# A nanobody against a putative pterin-4-alpha-carbinolamine dehydratase

The site on this putative pterin-4-alpha-carbinolamine dehydratase posed a problem of mixed chemistry. Across an exposed loop and its neighbouring strands, nonpolar patches lay among charged side chains and backbone groups that are costly to bury without a partner. All structures and binding outcomes here were computed predictions, and none was measured experimentally.

Target sequence: MSHKLTGSARETALAGLPGWTDVPGRNAMTKSFKFADFNAAFGFMTRVALAAEKANHHPEWFNVYNRVEVILSTHDSGGVTDKDIALAQFMESVSGG

Starting nanobody: QVQLVESGGGLVQAGGSLRLSCAASGFTVGEATMGWYRQAPGKEREFVAAILGIMGSIYYADSVKGRFTISRDNAKNTVYLQMNSLKPEDTAVYYCAVKLYLDLGGKRAQEYWGQGTQVTVSS

The two are predicted to dock like this:
């Protein structure tokens, strides 16, 4: 069972993820990704989708052309957990290429 | 330059309505995370409402849910807060704010705030 990150644990996790911020009014974290073109954005989403399915943990996300807007939260836990942090870290690892 | 200019505040009786506007320049409202916040005298600034990015997801503080509505007009580059059924406890300075990402990939974020507009709700 994943536990919600609170207090300093949450602050530390987000400090390691530049560009990720809390969603105002919801226990969730968000980042907007901007790519050079649609191929890069869709490739990013495809690579993330495979990792998300393997982890059985999926983002709320939206794509328009070269933009991907992401929201992460663990619905069963009511907020951000280590699963969300891990998926965000993976997104960062593949967003550059 | 990024600028946010709030307007529409004023004095209103309890049960009344006001519509706040936040005119933005220096960025595209429809692509940004825009929020309304408020601060009553002697209290911490608190979240009121937000509208996120291109997707346009909307979030409200519990204290205003069902009474306040955030919206935006991308053609006018403006965000609105429709405040209905106002209560004396809604009395505060209301601020709009934006978080912008400065790089491709969104690794650096910067927050910008307006000067605020006073809302006073009399009983």
């Amino acid at each position: 069972m994943s536990h919600k990150l609170t207090g300093s644990a949450r602050e530390t996790a987000l400090a390691g993820l530049p560009g990720w911020t809390d969603v105002p009014g919801r226990n969730a974290m968000t980042k907007s990704f901007k790519f050079a073109d649609f191929n890069a954005a869709f490739g990013f989403m495809t690579r993330v989708a495979l990792a998300a399915e393997k982890a059985n943990h999926h983002p709320e996300w939206f794509n328009v052309y070269n933009r991907v807007e992401v929201i992460l939260s663990t619905h069963d836990s009511g907020g951000v957990t280590d699963k969300d942090i891990a998926l965000a870290q993976f997104m960062e690892s593949v967003s550059g290429g | 330059q990024v600028q946010l200019v709030e307007s529409g505040g004023g004095l209103v009786q309890a049960g009344g309505s006001l519509r706040l506007s936040c005119a933005a320049s220096g960025f595209t409202v429809g692509e940004a995370t825009m929020g309304w916040y408020r601060q009553a005298p002697g209290k911490e600034r608190e979240f009121v409402a937000a509208i996120l990015g291109i997707m346009g997801s909307i979030y409200y503080a519990d204290s205003v849910k069902g009474r306040f509505t955030i919206s935006r007009d991308n053609a006018k580059n403006t965000v609105y807060l429709q405040m209905n059924s106002l209560k004396p406890e809604d009395t505060a300075v209301y601020y709009c704010a934006v978080k912008l990402y400065l790089d491709l990939g969104g690794k650096r974020a910067q927050e910008y705030w307006g000067q605020g507009t006073q809302v006073t709700v009399s009983s």

Numbering ran sequentially along each chain, without an antibody scheme. Every change was made in the binder, and each mutant was built on and compared with the baseline, the best design up to that point.

## 1. Position 52

The first mutant changed L to R at position 52 in CDR2, where leucine rested against target V23. This was predicted to diminish binding severely. No reliable bound arrangement emerged, perhaps because a charge had been placed against a nonpolar patch.

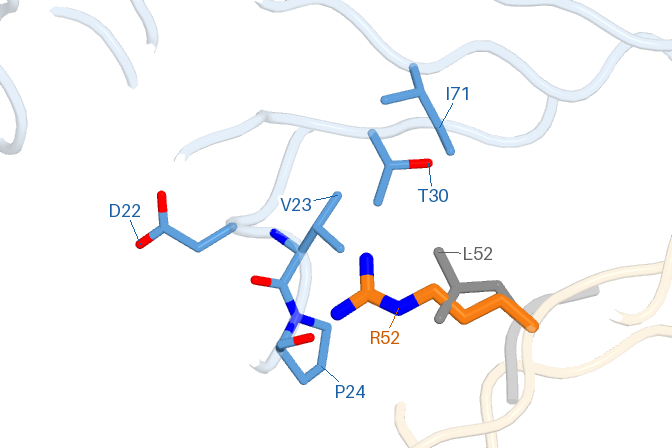
L to R at position 52, overlaid on the earlier pose near target V23, P24, T30 and I71, with the old side chain gray, the new one orange and target residues blue. Only one of the repeated predictions is pictured each time, with dashes for its possible hydrogen bonds; the text follows the consensus of the predictions, so the two can differ.

## 2. Position 52

The same leucine, beside target V23, was next changed from L to F. The modelled interface held level, so leucine stayed. The ring lay against target T30 and I71 instead, and binder Y101 gained a hydrogen bond to the backbone of target S32. One nonpolar contact had apparently substituted for another.

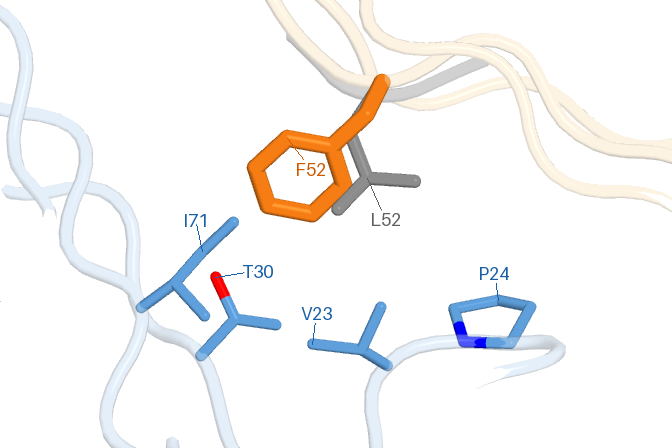
L to F at position 52, with target V23, P24, T30 and I71.

## 3. Position 55

The change was M to R at position 55 in CDR2. Methionine lay against target F62, and its backbone hydrogen-bonded to target E69. The modelled interface improved, making this the baseline. Arginine kept both interactions, while binder Y59 lost its hydrogen bond to target R26. The contacts did not explain the gain. Attraction to the acidic E69 may have helped, although no salt bridge appeared.

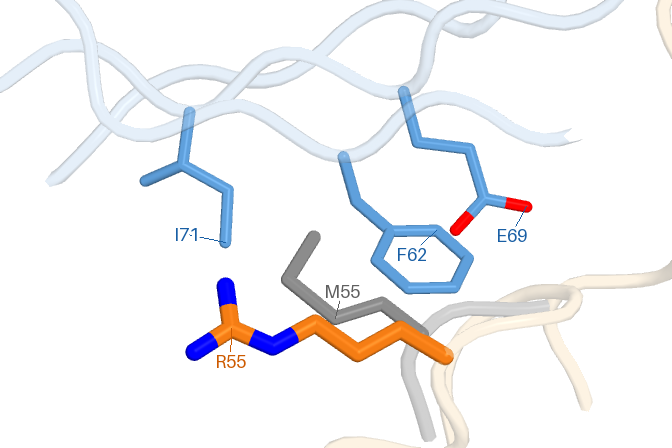
M to R at position 55, with target F62, E69 and I71.

## 4. Positions 55, 99 and 100

This mutant combined R to I at position 55, K to L at position 99 and L to E at position 100. R55 met target F62 and E69, while in CDR3, K99 grazed target T21 and L100 had no consistent partner. The modelled interface deteriorated drastically, leaving no dependable pose. Removing two positive charges and adding a negative one may have suited the target's acidic residues poorly, but no single change could be blamed.

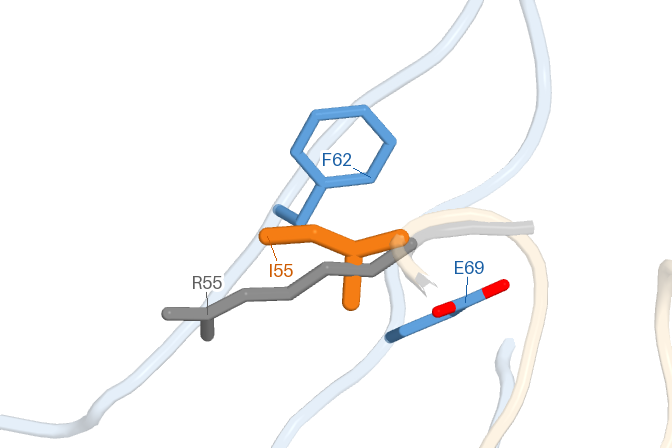
R to I at position 55, with target F62 and E69.

## 5. Position 101

In CDR3, Y to F at position 101 altered a residue that touched target G19 and S32 and hydrogen-bonded to the G19 backbone. Predicted binding was essentially unchanged, and tyrosine remained. Phenylalanine kept only the packing against G19, suggesting that the hydroxyl's bond had added little, as is common where water competes.

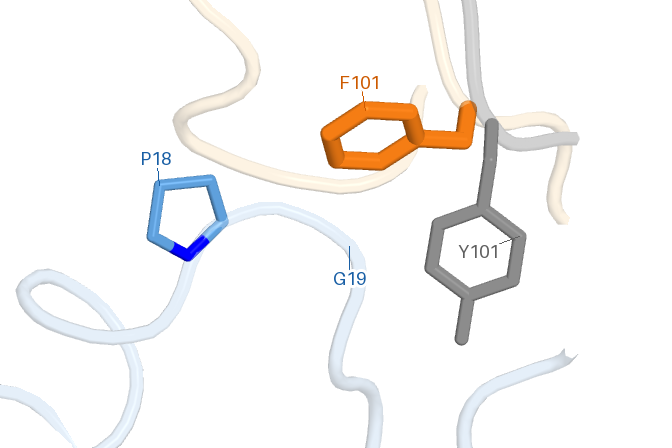
Y to F at position 101, with the old binder overlaid on the new pose, near target P18 and G19.

## 6. Positions 50, 59 and 101

Three changes came together: A to I at position 50, Y to W at position 59 and Y to L at position 101. In CDR2, A50 touched target P24 and Y59 covered target V23 and R26, while Y101 met target G19 and S32. The modelled interface neither improved nor deteriorated, and the baseline stood.

I50 met target V23, W59 kept the same partners, and L101 moved to target K31. Binder L52 reached target I71, and binder K99 touched target G19 and bonded to the target W20 backbone, but binder F47 left target G25. Gains and losses may have cancelled.

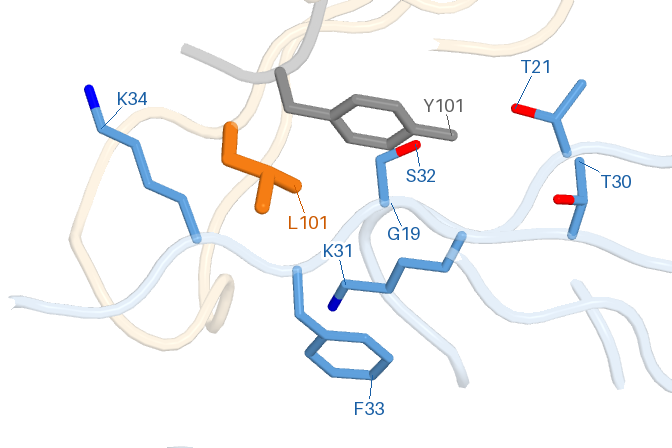
Y to L at position 101, with target G19, T21 and T30 to K34.

## 7. Position 33

The change was T to I at position 33, a CDR1 residue with no lasting target contact. It was predicted to boost binding greatly and entered the baseline.

Isoleucine settled against target P24 and the pose shifted. Binder K99 gained a hydrogen bond to the target D22 backbone, binder A109 met target T21, and binder Y101 left target G19. Isoleucine branches at the beta carbon like threonine but is longer and nonpolar, which probably let it fill space beside the proline ring.

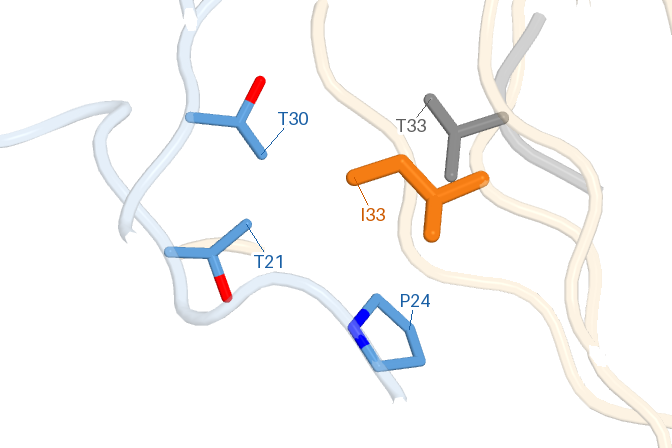
T to I at position 33, with target T21, P24 and T30.

## 8. Positions 33, 101 and 106

This mutant carried I to L at position 33, Y to S at position 101 and G to M at position 106. I33 rested on target P24, Y101 hydrogen-bonded to target T30 and lay against K31 and S32, and G106 brushed target P18 and G19. Together they were predicted to diminish binding and were dropped.

L33 still met P24, S101 bonded to the G19 backbone, and M106 only skimmed target A15 and P18. Binder K99 lost its bond to target D22. Reduced packing at 101 and the altered shape at 33 were both plausible causes.

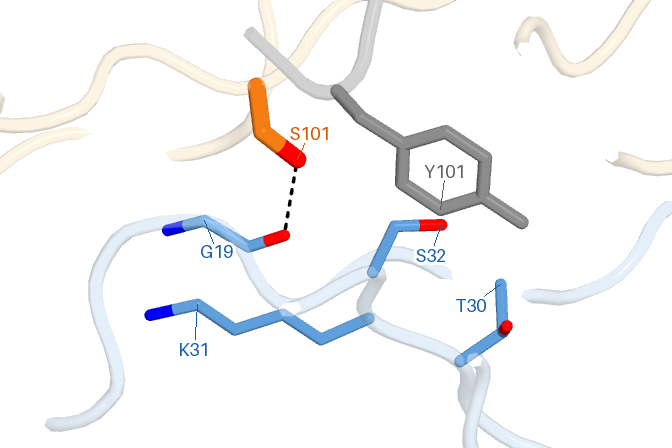
Y to S at position 101, with target G19, T30, K31 and S32.

## 9. Position 53

G to L at position 53 added a side chain where CDR2 just reached target E69. Predicted binding stayed about level, and glycine was kept. Leucine leaned on E69, binder I54 reached target V64, and binder Y101 regained target G19. Covering a carboxylate with hydrocarbon may have offset the extra packing.

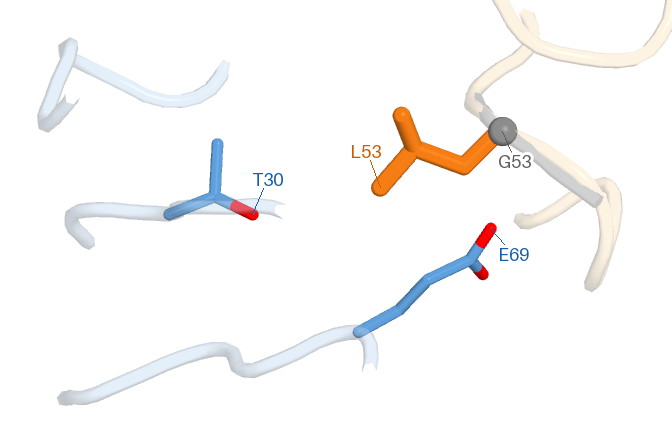
G to L at position 53, with target T30 and E69.

## 10. Position 104

Next came L to P at position 104, a CDR3 residue without a regular target partner. The modelled interface was much the same, so the baseline remained. Proline found no partner either, and the loop seemed to tolerate its stiffer backbone.

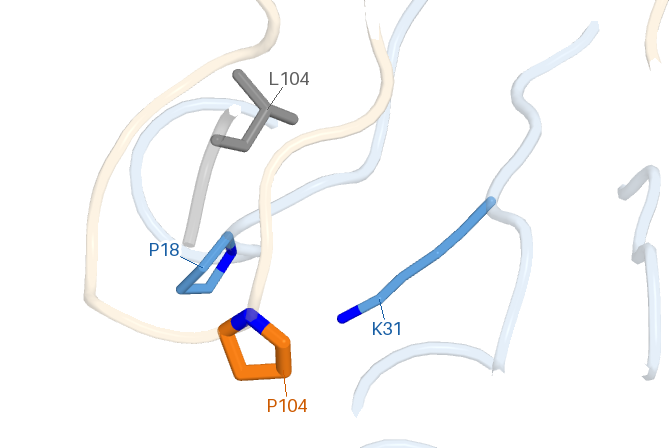
L to P at position 104, with the old binder overlaid on the new pose, near target P18 and K31.

## 11. Position 33

Here I to L at position 33 was made alone, replacing the isoleucine on target P24. The modelled interface deteriorated, and isoleucine stayed. Leucine merely grazed target T21 and T30. Binder L52, K99 and A109 lost their contacts with target V23, D22 and T21 respectively, although binder Y101 gained bonds to the target G19 and S32 backbones. Since the two residues are isomers, the position of the branch probably mattered.

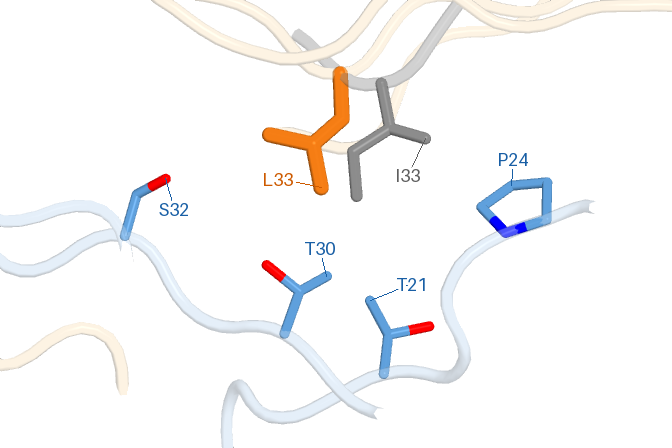
I to L at position 33, with target T21, P24, T30 and S32.

## 12. Position 50

A to L at position 50 enlarged another residue touching target P24. The modelled interface deteriorated sharply, and alanine was retained.

Leucine met target V23 and the pose shifted, separating binder I33 from P24 and binder L52 from V23. Binder K99 traded the target D22 backbone for those of P18 and W20. Crowding was the likely cause. Isoleucine had been tolerated here in mutant 6, but with different accompanying changes and the smaller threonine at 33.

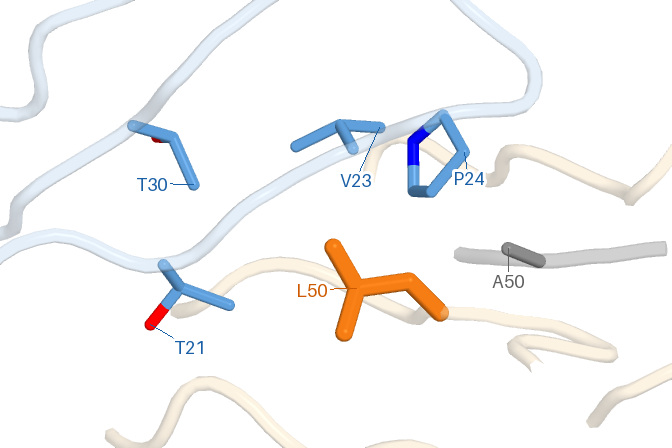
A to L at position 50, with target T21, V23, P24 and T30.

## 13. Position 33

I to M at position 33 put an unbranched chain in place of the isoleucine against target P24. This was predicted to diminish binding and was not kept. Methionine touched both target T21 and P24, yet the surrounding contacts rearranged as in mutant 11. Reaching the proline was apparently insufficient, and a flexible chain may have held the loop less precisely.

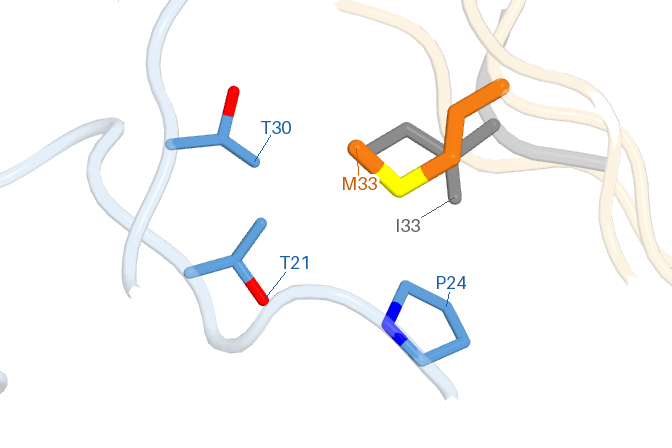
I to M at position 33, with target T21, P24 and T30.

## 14. Positions 33, 106 and 108

The changes were I to V at position 33, G to L at position 106 and R to L at position 108. I33 sat on target P24, while G106 skimmed target P18 and G19, and R108 skimmed target A15 and G19. The modelled interface deteriorated, leaving the baseline in place.

V33 kept P24, L106 brushed P18, and L108 met target L14. Binder Y101 slid from target K31 and S32 to P18 and G19. Valine may have been too short, or the CDR3 changes may have displaced that loop.

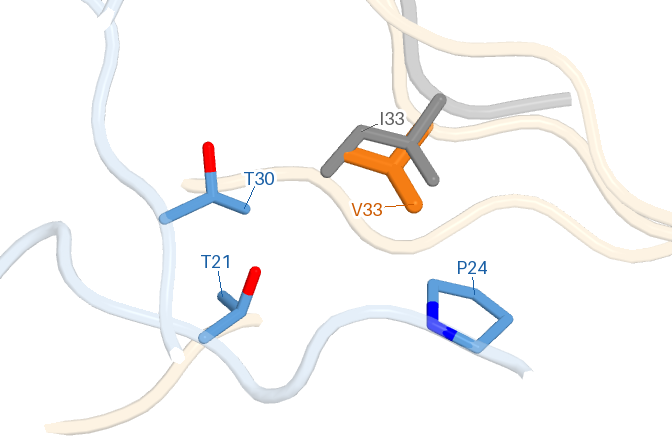
I to V at position 33, with target T21, P24 and T30.

## 15. Positions 50, 59 and 99

This mutant joined A to W at position 50, Y to S at position 59 and K to W at position 99. A50 touched target P24, Y59 covered target V23 and R26, and K99 hydrogen-bonded to target T21 and the D22 backbone. Binding was predicted to diminish steeply, and the mutant was discarded. No credible complex formed. Crowding, lost aromatic packing and the missing lysine could each have contributed.

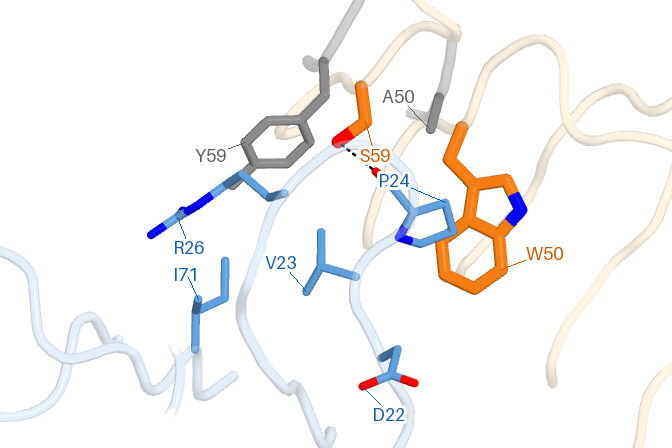
Y to S at position 59 and A to W at position 50, with target D22, V23, P24, R26 and I71.

## 16. Position 33

I to P at position 33 again replaced the side chain resting on target P24. The modelled interface deteriorated greatly, so isoleucine remained. Proline made only glancing contact with target T21, P24 and T30, and binder K99 and A109 let go of target D22 and T21. Its short ring probably left a gap, and its missing amide hydrogen may have disturbed the binder's backbone.

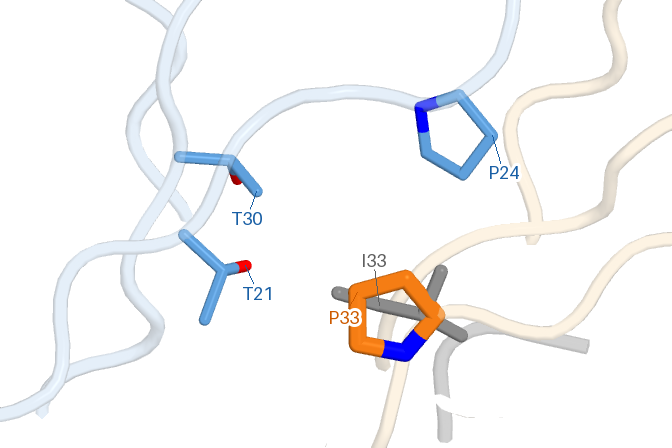
I to P at position 33, with target T21, P24 and T30.

## 17. Positions 57, 101 and 109

The changes were S to P at position 57 in CDR2, and Y to W at position 101 and A to I at position 109 in CDR3. S57 had no stable partner, Y101 met target T30, K31 and S32, and A109 touched target T21. The combination was predicted to boost binding and became the baseline.

P57 brushed target I71, and I109 stayed on T21. W101 spanned target G19, K31 and S32 and hydrogen-bonded to the G19 backbone. Binder I54, Y59 and L104 picked up target V64, G25 and K34 respectively, although binder K99 lost its bond to target D22. Broader packing or a stiffer CDR2 could have helped, but no change was tested alone.

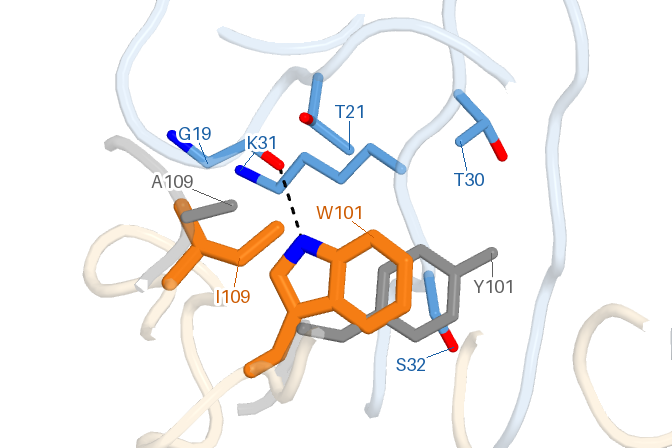
Y to W at position 101 and A to I at position 109, with target G19, T21, T30, K31 and S32.

## 18. Position 53

G to H at position 53 replaced the glycine at the edge of target E69. Predicted binding hardly moved, and glycine stayed. Histidine lay against target T30 and E69 and hydrogen-bonded to T30. As with leucine, the added contacts may only have repaid the cost of displacing water.

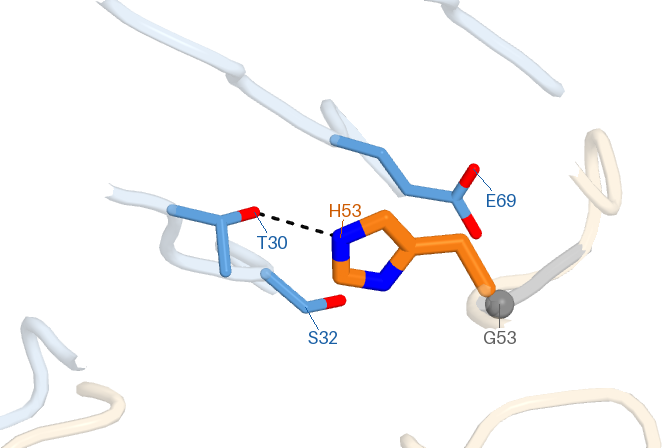
G to H at position 53, with target T30, S32 and E69.

## The resulting design

Mutant 17 was the best overall, carrying I33, R55, P57, W101 and I109. Its interface was modelled with confidence, and its predicted binding far exceeded that of the starting nanobody.

Final nanobody: QVQLVESGGGLVQAGGSLRLSCAASGFTVGEAIMGWYRQAPGKEREFVAAILGIRGPIYYADSVKGRFTISRDNAKNTVYLQMNSLKPEDTAVYYCAVKLWLDLGGKRIQEYWGQGTQVTVSS

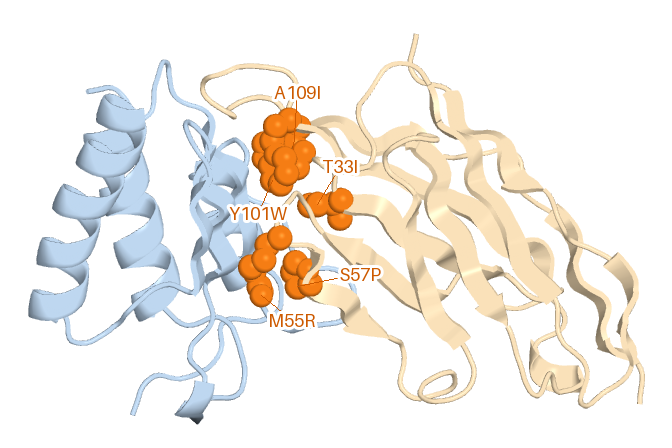
The whole final complex, with the target pale blue, the binder pale orange and side chains that differ from the start as orange spheres.

## What the target wanted

The predictions favored a closely fitted nonpolar surface around target V23 and P24: isoleucine at binder position 33, small alanine at 50, and leucine or phenylalanine at 52, flanked by F47 and an aromatic residue at 59.

On the strands, binder I54 and R55 covered target F62 and bonded through their backbones to target E69, with arginine preferred over methionine. CDR3 placed K99 and I109 against target T21 and W101 across target G19, K31 and S32, though I109 and W101 were favored only as a set with P57. Salt bridges from binder E31 to target R67 and binder K107 to target E92 were present but never tested.

The predictions argued against arginine at 52, leucine, methionine or proline at 33, and added bulk at 50 alongside I33. Both mutants lacking K99 fared very poorly, though each carried other changes. Extra contacts at 53 brought no predicted benefit, and new hydrogen bonds did not compensate when the packing around target V23 and P24 was disturbed.